Researcher: The target is the Carrier domain-containing protein from Rhodococcus: MNANEIIKEVLTQKFEVDGADITDEATFETMDLDSLSQVEFGTALRKRLGIDLTDAELQEVETLSDVYALVEQKLPVR
The starting design is this minibinder: PSEEEERRERQELARRIRRLWRVVEPLVAEDPELLYQLIQGFLEILEDVEEGRLNAREVVERIGEVLEEVGVDEDIARRIMEEARRELLQ

In silico complex, binder last:
């Protein structure tokens, strides 16, 4: 399962985000994620992907597309 | 109860805690240090719930302990605890 699929799975299963709302242009606001859920999301990604993703870095991105790019930067080189 | 039923019950409790947070956040939003400390406390509670370590009554008690530890104003803490009991214990 690739990183983007894991990110989407976390959103749908842990945070119950509707799949129709999971688009490249989605934001934490459009996915209805409050301040607690945003921090919890970062924690879930760090755990599932084994990456050094900070809360500050995650707060600097706007869209889900930006989240994918940030996570990709953190993944080990293949 | 089955493992699947227990998982659903823990997920439901976690959902209620997240709904409660939406009531709590505006009460403390103007104090960033307090907000940060409460977020950390709620994250620990959510983790314990998801691991099956806390039931709903224990969550209400832990919220009260977190509010006291971080020094939430007495009137605000009372309002939060009223909402916590309403949301989590019905």
């Amino acid at each position: 399962m690739n990183a983007n699929e894991i990110i989407k799975e976390v959103l749908t299963q842990k945070f119950e985000v509707d799949g129709a709302d999971i688009t490249d242009e989605a934001t934490f606001e459009t996915m209805d994620l409050d301040s607690l859920s945003q921090v919890e999301f970062g924690t879930a990604l760090r755990k599932r992907l084994g990456i050094d993703l900070t809360d500050a870095e995650l707060q600097e991105v706007e869209t889900l597309s930006d989240v994918y790019a940030l996570v990709e930067q953190k993944l080990p080189v293949r | 109860p089955s493992e699947e039923e227990e998982r659903r019950e823990r997920q439901e409790l976690a959902r209620r805690i997240r709904r409660l947070w939406r009531v709590v956040e505006p009460l403390v939003a103007e104090d960033p240090e307090l907000l940060y400390q409460l977020i950390q406390g709620f994250l620990e509670i959510l983790e314990d719930v998801e691991e099956g370590r806390l039931n709903a009554r224990e969550v209400v008690e832990r919220i009260g302990e977190v509010l006291e530890e971080v020094g939430v104003d007495e009137d605000i803490a009372r309002r939060i605890m009223e909402e916590a009991r309403r949301e989590l214990l019905q």

Modeller: All structures and changes in binding discussed here are predictions, not measurements.

Researcher: What does L46F do, in the binder's second helix?

Modeller: Predicted affinity is far lower. Leucine rests against the target's L36, whereas with phenylalanine the binder has no reliable placement. The ring may be too bulky here. The starting design remains the baseline.

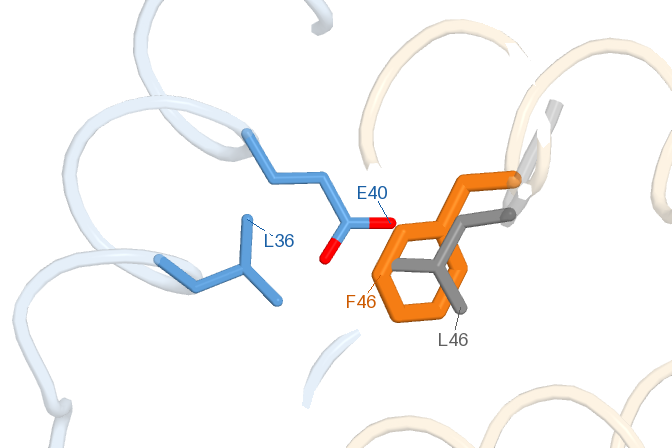
L46F beside target L36 and E40, with the old side chain gray, the new one orange and target residues blue. Here and below, any dashes link polar atoms that lie close in one sampled model; the discussion ignores those that don't recur across predictions.

Researcher: And E25N with L46H?

Modeller: The predicted effect is strongly negative. E25, in the first helix, hydrogen-bonds to target S35, and L46 touches target L36. With both replaced, no dependable complex emerges, and either mutation could be responsible.

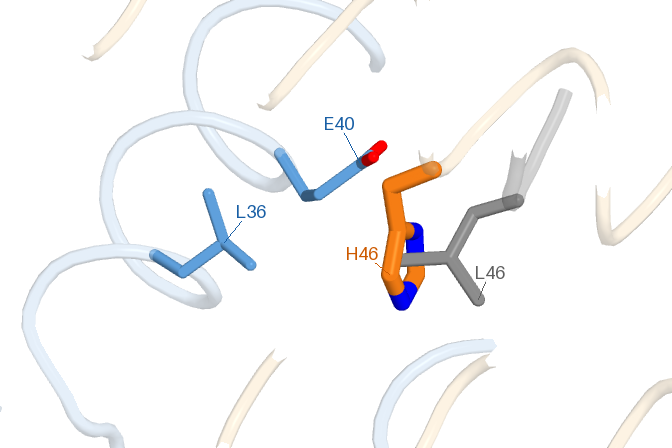
L46H with target L36 and E40.

Researcher: What about E6R in the first helix and E30N in a loop?

Modeller: Computed binding goes up, and this candidate becomes the baseline. Neither position keeps contact with the target, before or after. The binder becomes less negative, which might suit an acidic target, but the contacts offer no explanation.

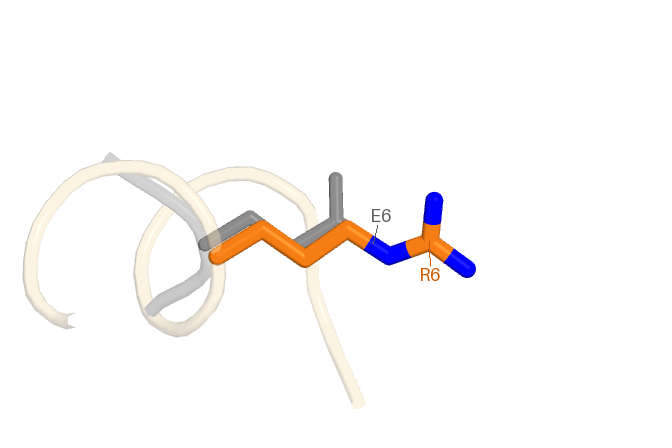
E6R, with no target residue near enough to draw.

Researcher: How do W21Y and E25D fare in the first helix?

Modeller: They make a much poorer predicted binder. Like tryptophan, tyrosine lies against target D34 and L36 and hydrogen-bonds to S35. Aspartate also bonds to S35, which E25 only grazes in this baseline. The contacts survive, so they don't account for the drop.

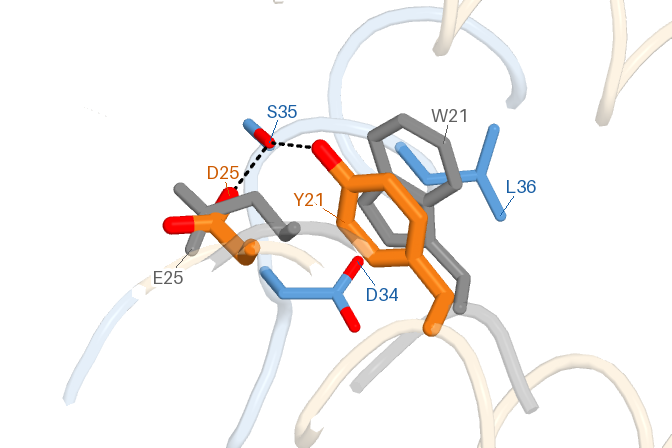
W21Y and E25D with target D34, S35 and L36.

Researcher: Take L38V in the second helix with D75R in the fourth.

Modeller: The pair is computed to be unfavorable. Neither the old nor the new residues engage the target. Valine favors helices less than leucine does, so an effect on the binder's fold is conceivable.

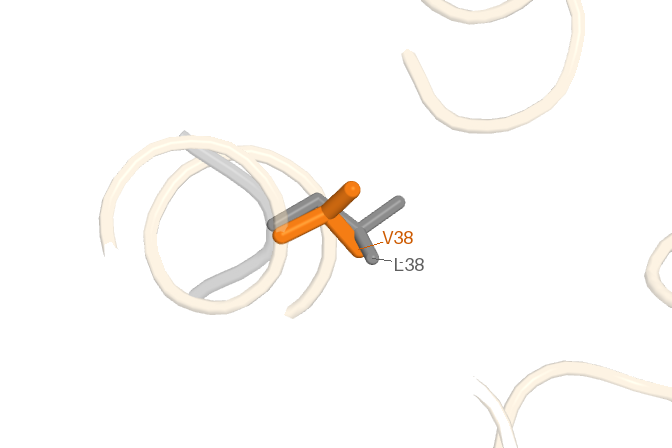
L38V, with no target residue within drawing range.

Researcher: What happens with R15E and W21F, both in the first helix?

Modeller: Computed binding falls sharply, and the binder's position becomes uncertain. R15 forms a salt bridge with target E16, which a glutamate would probably repel. Phenylalanine also lacks the ring NH that lets tryptophan hydrogen-bond to target S35. Their separate effects are unknown.

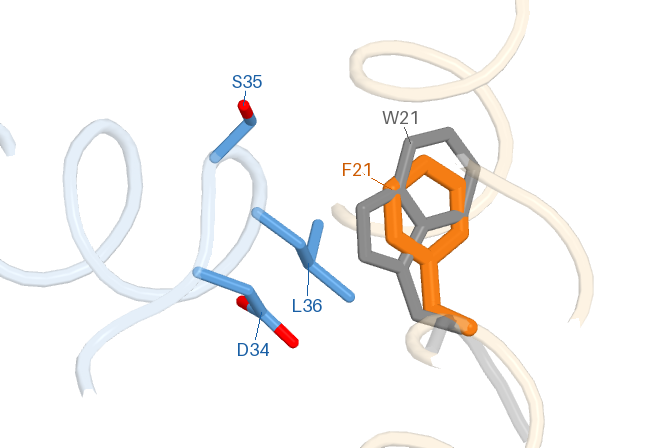
W21F with target D34, S35 and L36.

Researcher: And F42Q with E50D, in the second helix?

Modeller: Predicted affinity is much lower, with no trustworthy binding arrangement. F42 covers target L36, while E50 pairs with target K14 despite lying near the like-charged E40. Glutamine offers less nonpolar surface and aspartate less reach, and either could matter.

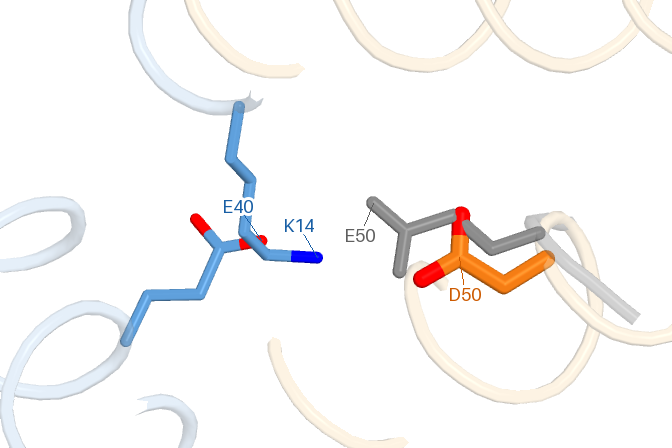
E50D with target K14 and E40.

Researcher: What comes of W21L and R22E?

Modeller: The predicted effect is heavily negative, and the binder finds no convincing placement. R22, in the first helix, bridges to D32 and D34 in a target loop and hydrogen-bonds to the D32 backbone. Glutamate would put negative charge against those acids, while leucine cannot reproduce W21's bond to target S35.

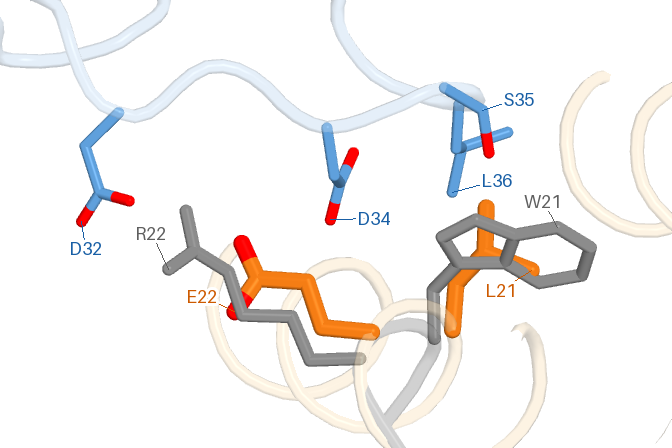
W21L and R22E laid onto the earlier design's pose, with target D32, D34, S35 and L36.

Researcher: How about I39L alone, in the second helix?

Modeller: It is a poorer predicted binder. Isoleucine sits against target S35 and V39, while leucine meets L36 instead. The two are equal in size, so branching near the backbone seems to fit this spot better.

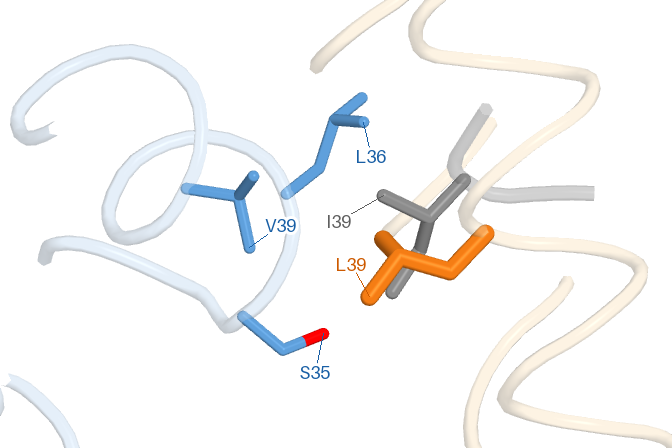
I39L with target S35, L36 and V39.

Researcher: What about R18Q in the first helix with L46N?

Modeller: Computed binding goes down steeply, leaving no reliable complex. R18 forms a salt bridge with target E40, though it lies near the positive K14. Glutamine removes that charge, and asparagine puts a polar group where leucine meets target L36. Neither can be singled out.

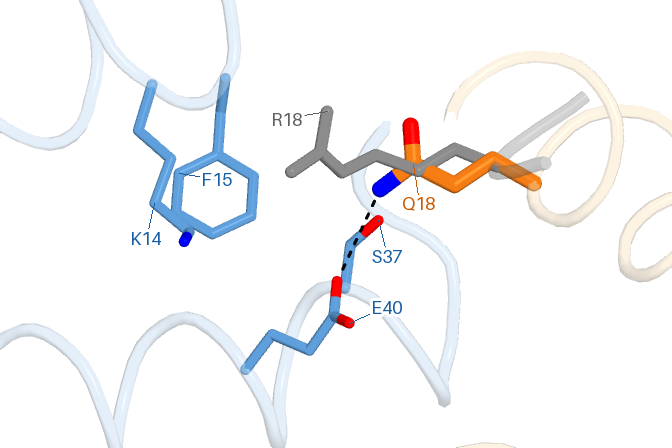
R18Q with target K14, F15, S37 and E40.

Researcher: And R18H by itself?

Modeller: Predicted affinity is essentially unchanged, so the baseline keeps arginine. Histidine gives up the salt bridge but avoids the like-charge encounter with target K14. It nestles against target L36 and S37 and hydrogen-bonds to S37 and E40, apparently an even trade.

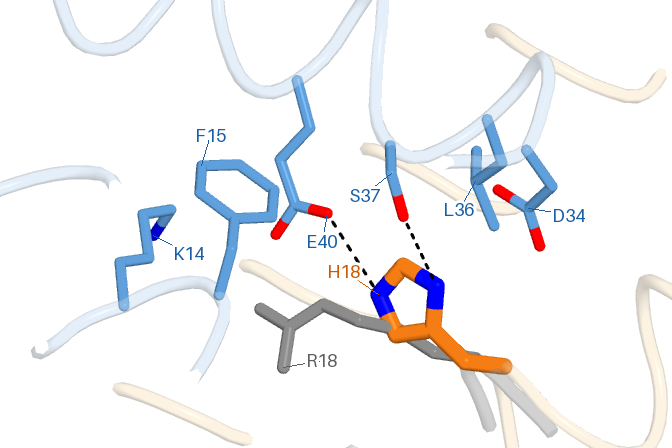
R18H with nearby target residues including K14, L36, S37 and E40.

Researcher: What does V70H do in the third helix?

Modeller: It is computed to be favorable and joins the baseline. Neither valine nor histidine has a lasting contact with the target, so the interface doesn't reveal why.

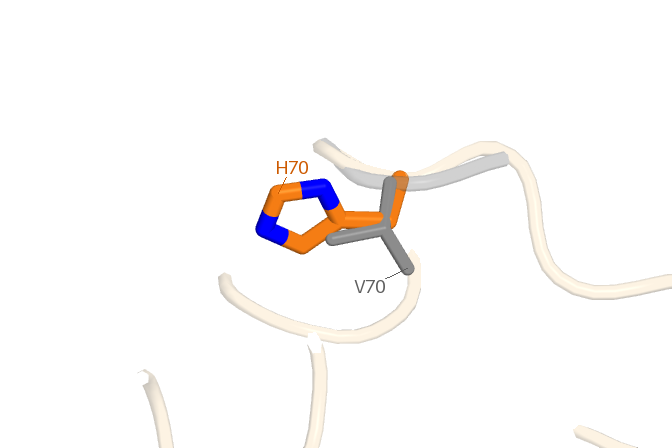
V70H, with no target residue close enough to show.

Researcher: Consider W21M with I39Y.

Modeller: This candidate is a far poorer predicted binder, without a settled placement. Methionine drops the ring with which W21 meets target L36 and bonds to S35. Tyrosine may also crowd the space I39 fills beside target S35 and V39.

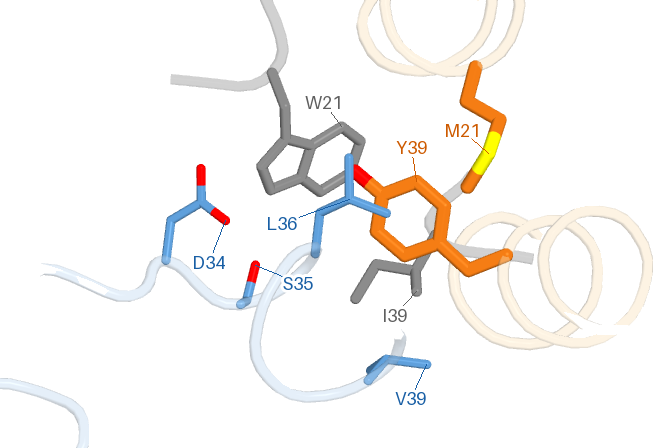
I39Y and W21M with target D34, S35, L36 and V39.

Researcher: And L46I?

Modeller: The predicted effect is positive, making this the baseline. Isoleucine only brushes target L36 and E40, where leucine rests on L36, but contacts appear elsewhere. Binder Y36 hydrogen-bonds to target D55, binder I39 reaches target L36, and binder E47 pairs with target K47. Perhaps the new shape lets the second helix settle differently while staying nonpolar.

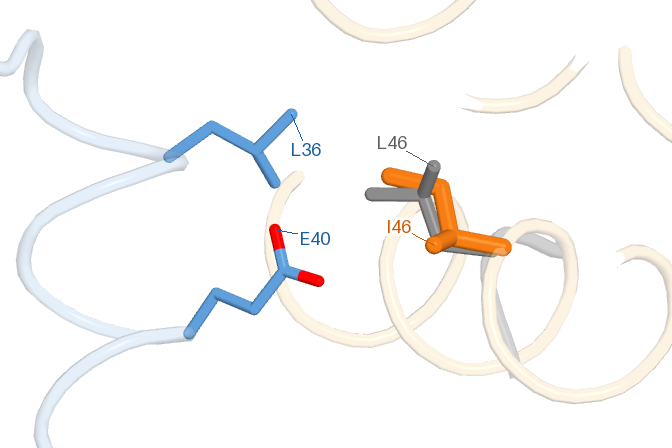
L46I with target L36 and E40.

Researcher: What about R18F with Y36K, in the second helix?

Modeller: Predicted affinity drops a long way. Phenylalanine lies against target F15, L36, S37 and E40, and binder I46 closes on target L36. However, the salt bridge to E40 disappears, and lysine loses tyrosine's bond to target D55. Added nonpolar contact may not repay those polar losses, though the mutations can't be separated.

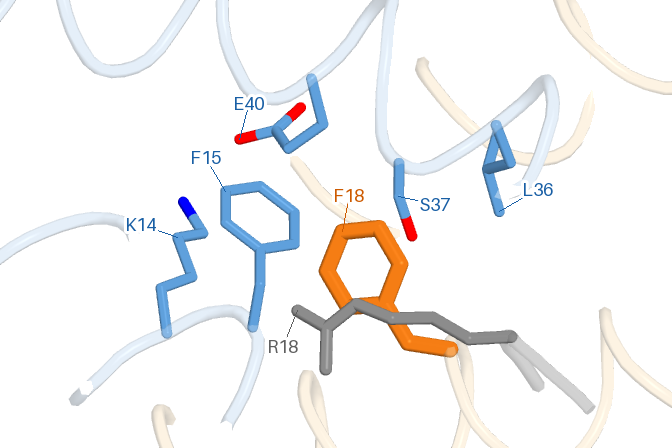
R18F with target K14, F15, L36, S37 and E40.

Researcher: How do L43S and D48E fare in the second helix?

Modeller: Computed binding goes up, and both enter the baseline. L43 lies against target L36, V39 and E40, whereas serine just skims L36 and V39. Position 48 stays clear of the target. Binder I46 now presses on target L36 and E40, and binder E51 pairs with target K47, although Y36's bond to target D55 is lost. A smaller residue at 43 may let the helix approach more closely, but neither mutation earns the credit alone.

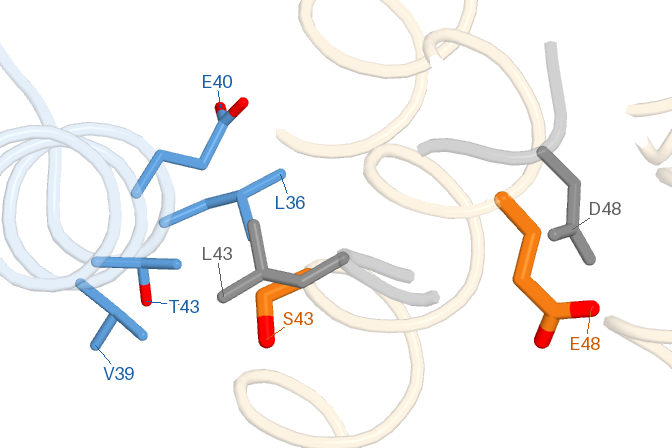
L43S and D48E with target L36, V39, E40 and T43.

Researcher: Which design is best overall?

Modeller: That candidate, carrying E6R, E30N, L43S, L46I, D48E and V70H. Its interface is confidently modelled, and its predicted affinity is far higher than the starting design's.
Its sequence is: PSEEERRRERQELARRIRRLWRVVEPLVANDPELLYQLIQGFSEIIEEVEEGRLNAREVVERIGEVLEEHGVDEDIARRIMEEARRELLQ

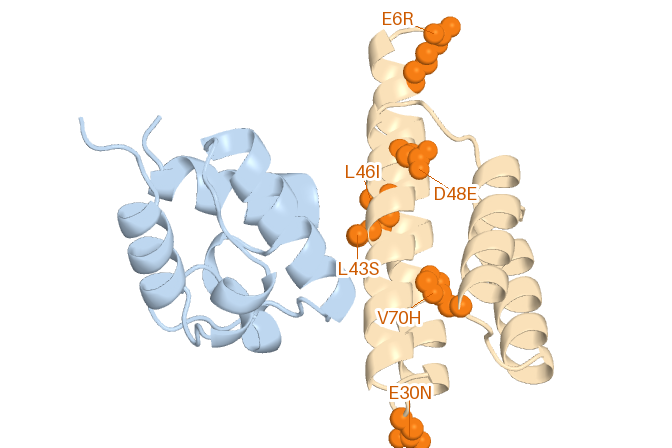
The final complex, target pale blue and binder pale orange, with side chains that differ from the start as orange spheres.

Researcher: So what does this target want from a binder?

Modeller: The predictions favor a nonpolar cradle around target L36, made from binder W21, I39, F42 and I46. Tryptophan at 21 also hydrogen-bonds to target S35, and every candidate replacing it does much worse, though each carries another mutation too. Isoleucine is preferred to leucine at both 39 and 46, while 43 can be small.

Around that cradle, they favor complementary charges: binder R15 facing target E16, R22 facing D32 and D34, and R18 facing E40, where a hydrogen-bonding histidine serves about as well. Binder E50 meets target K14, and binder E47 and E51 meet target K47.

The clearest things to avoid are phenylalanine at 46 and leucine at 39. Paired mutations also argue, less directly, against acids at 15 or 22, polar residues at 42 or 46, tyrosine at 39 and a shorter acid at 50.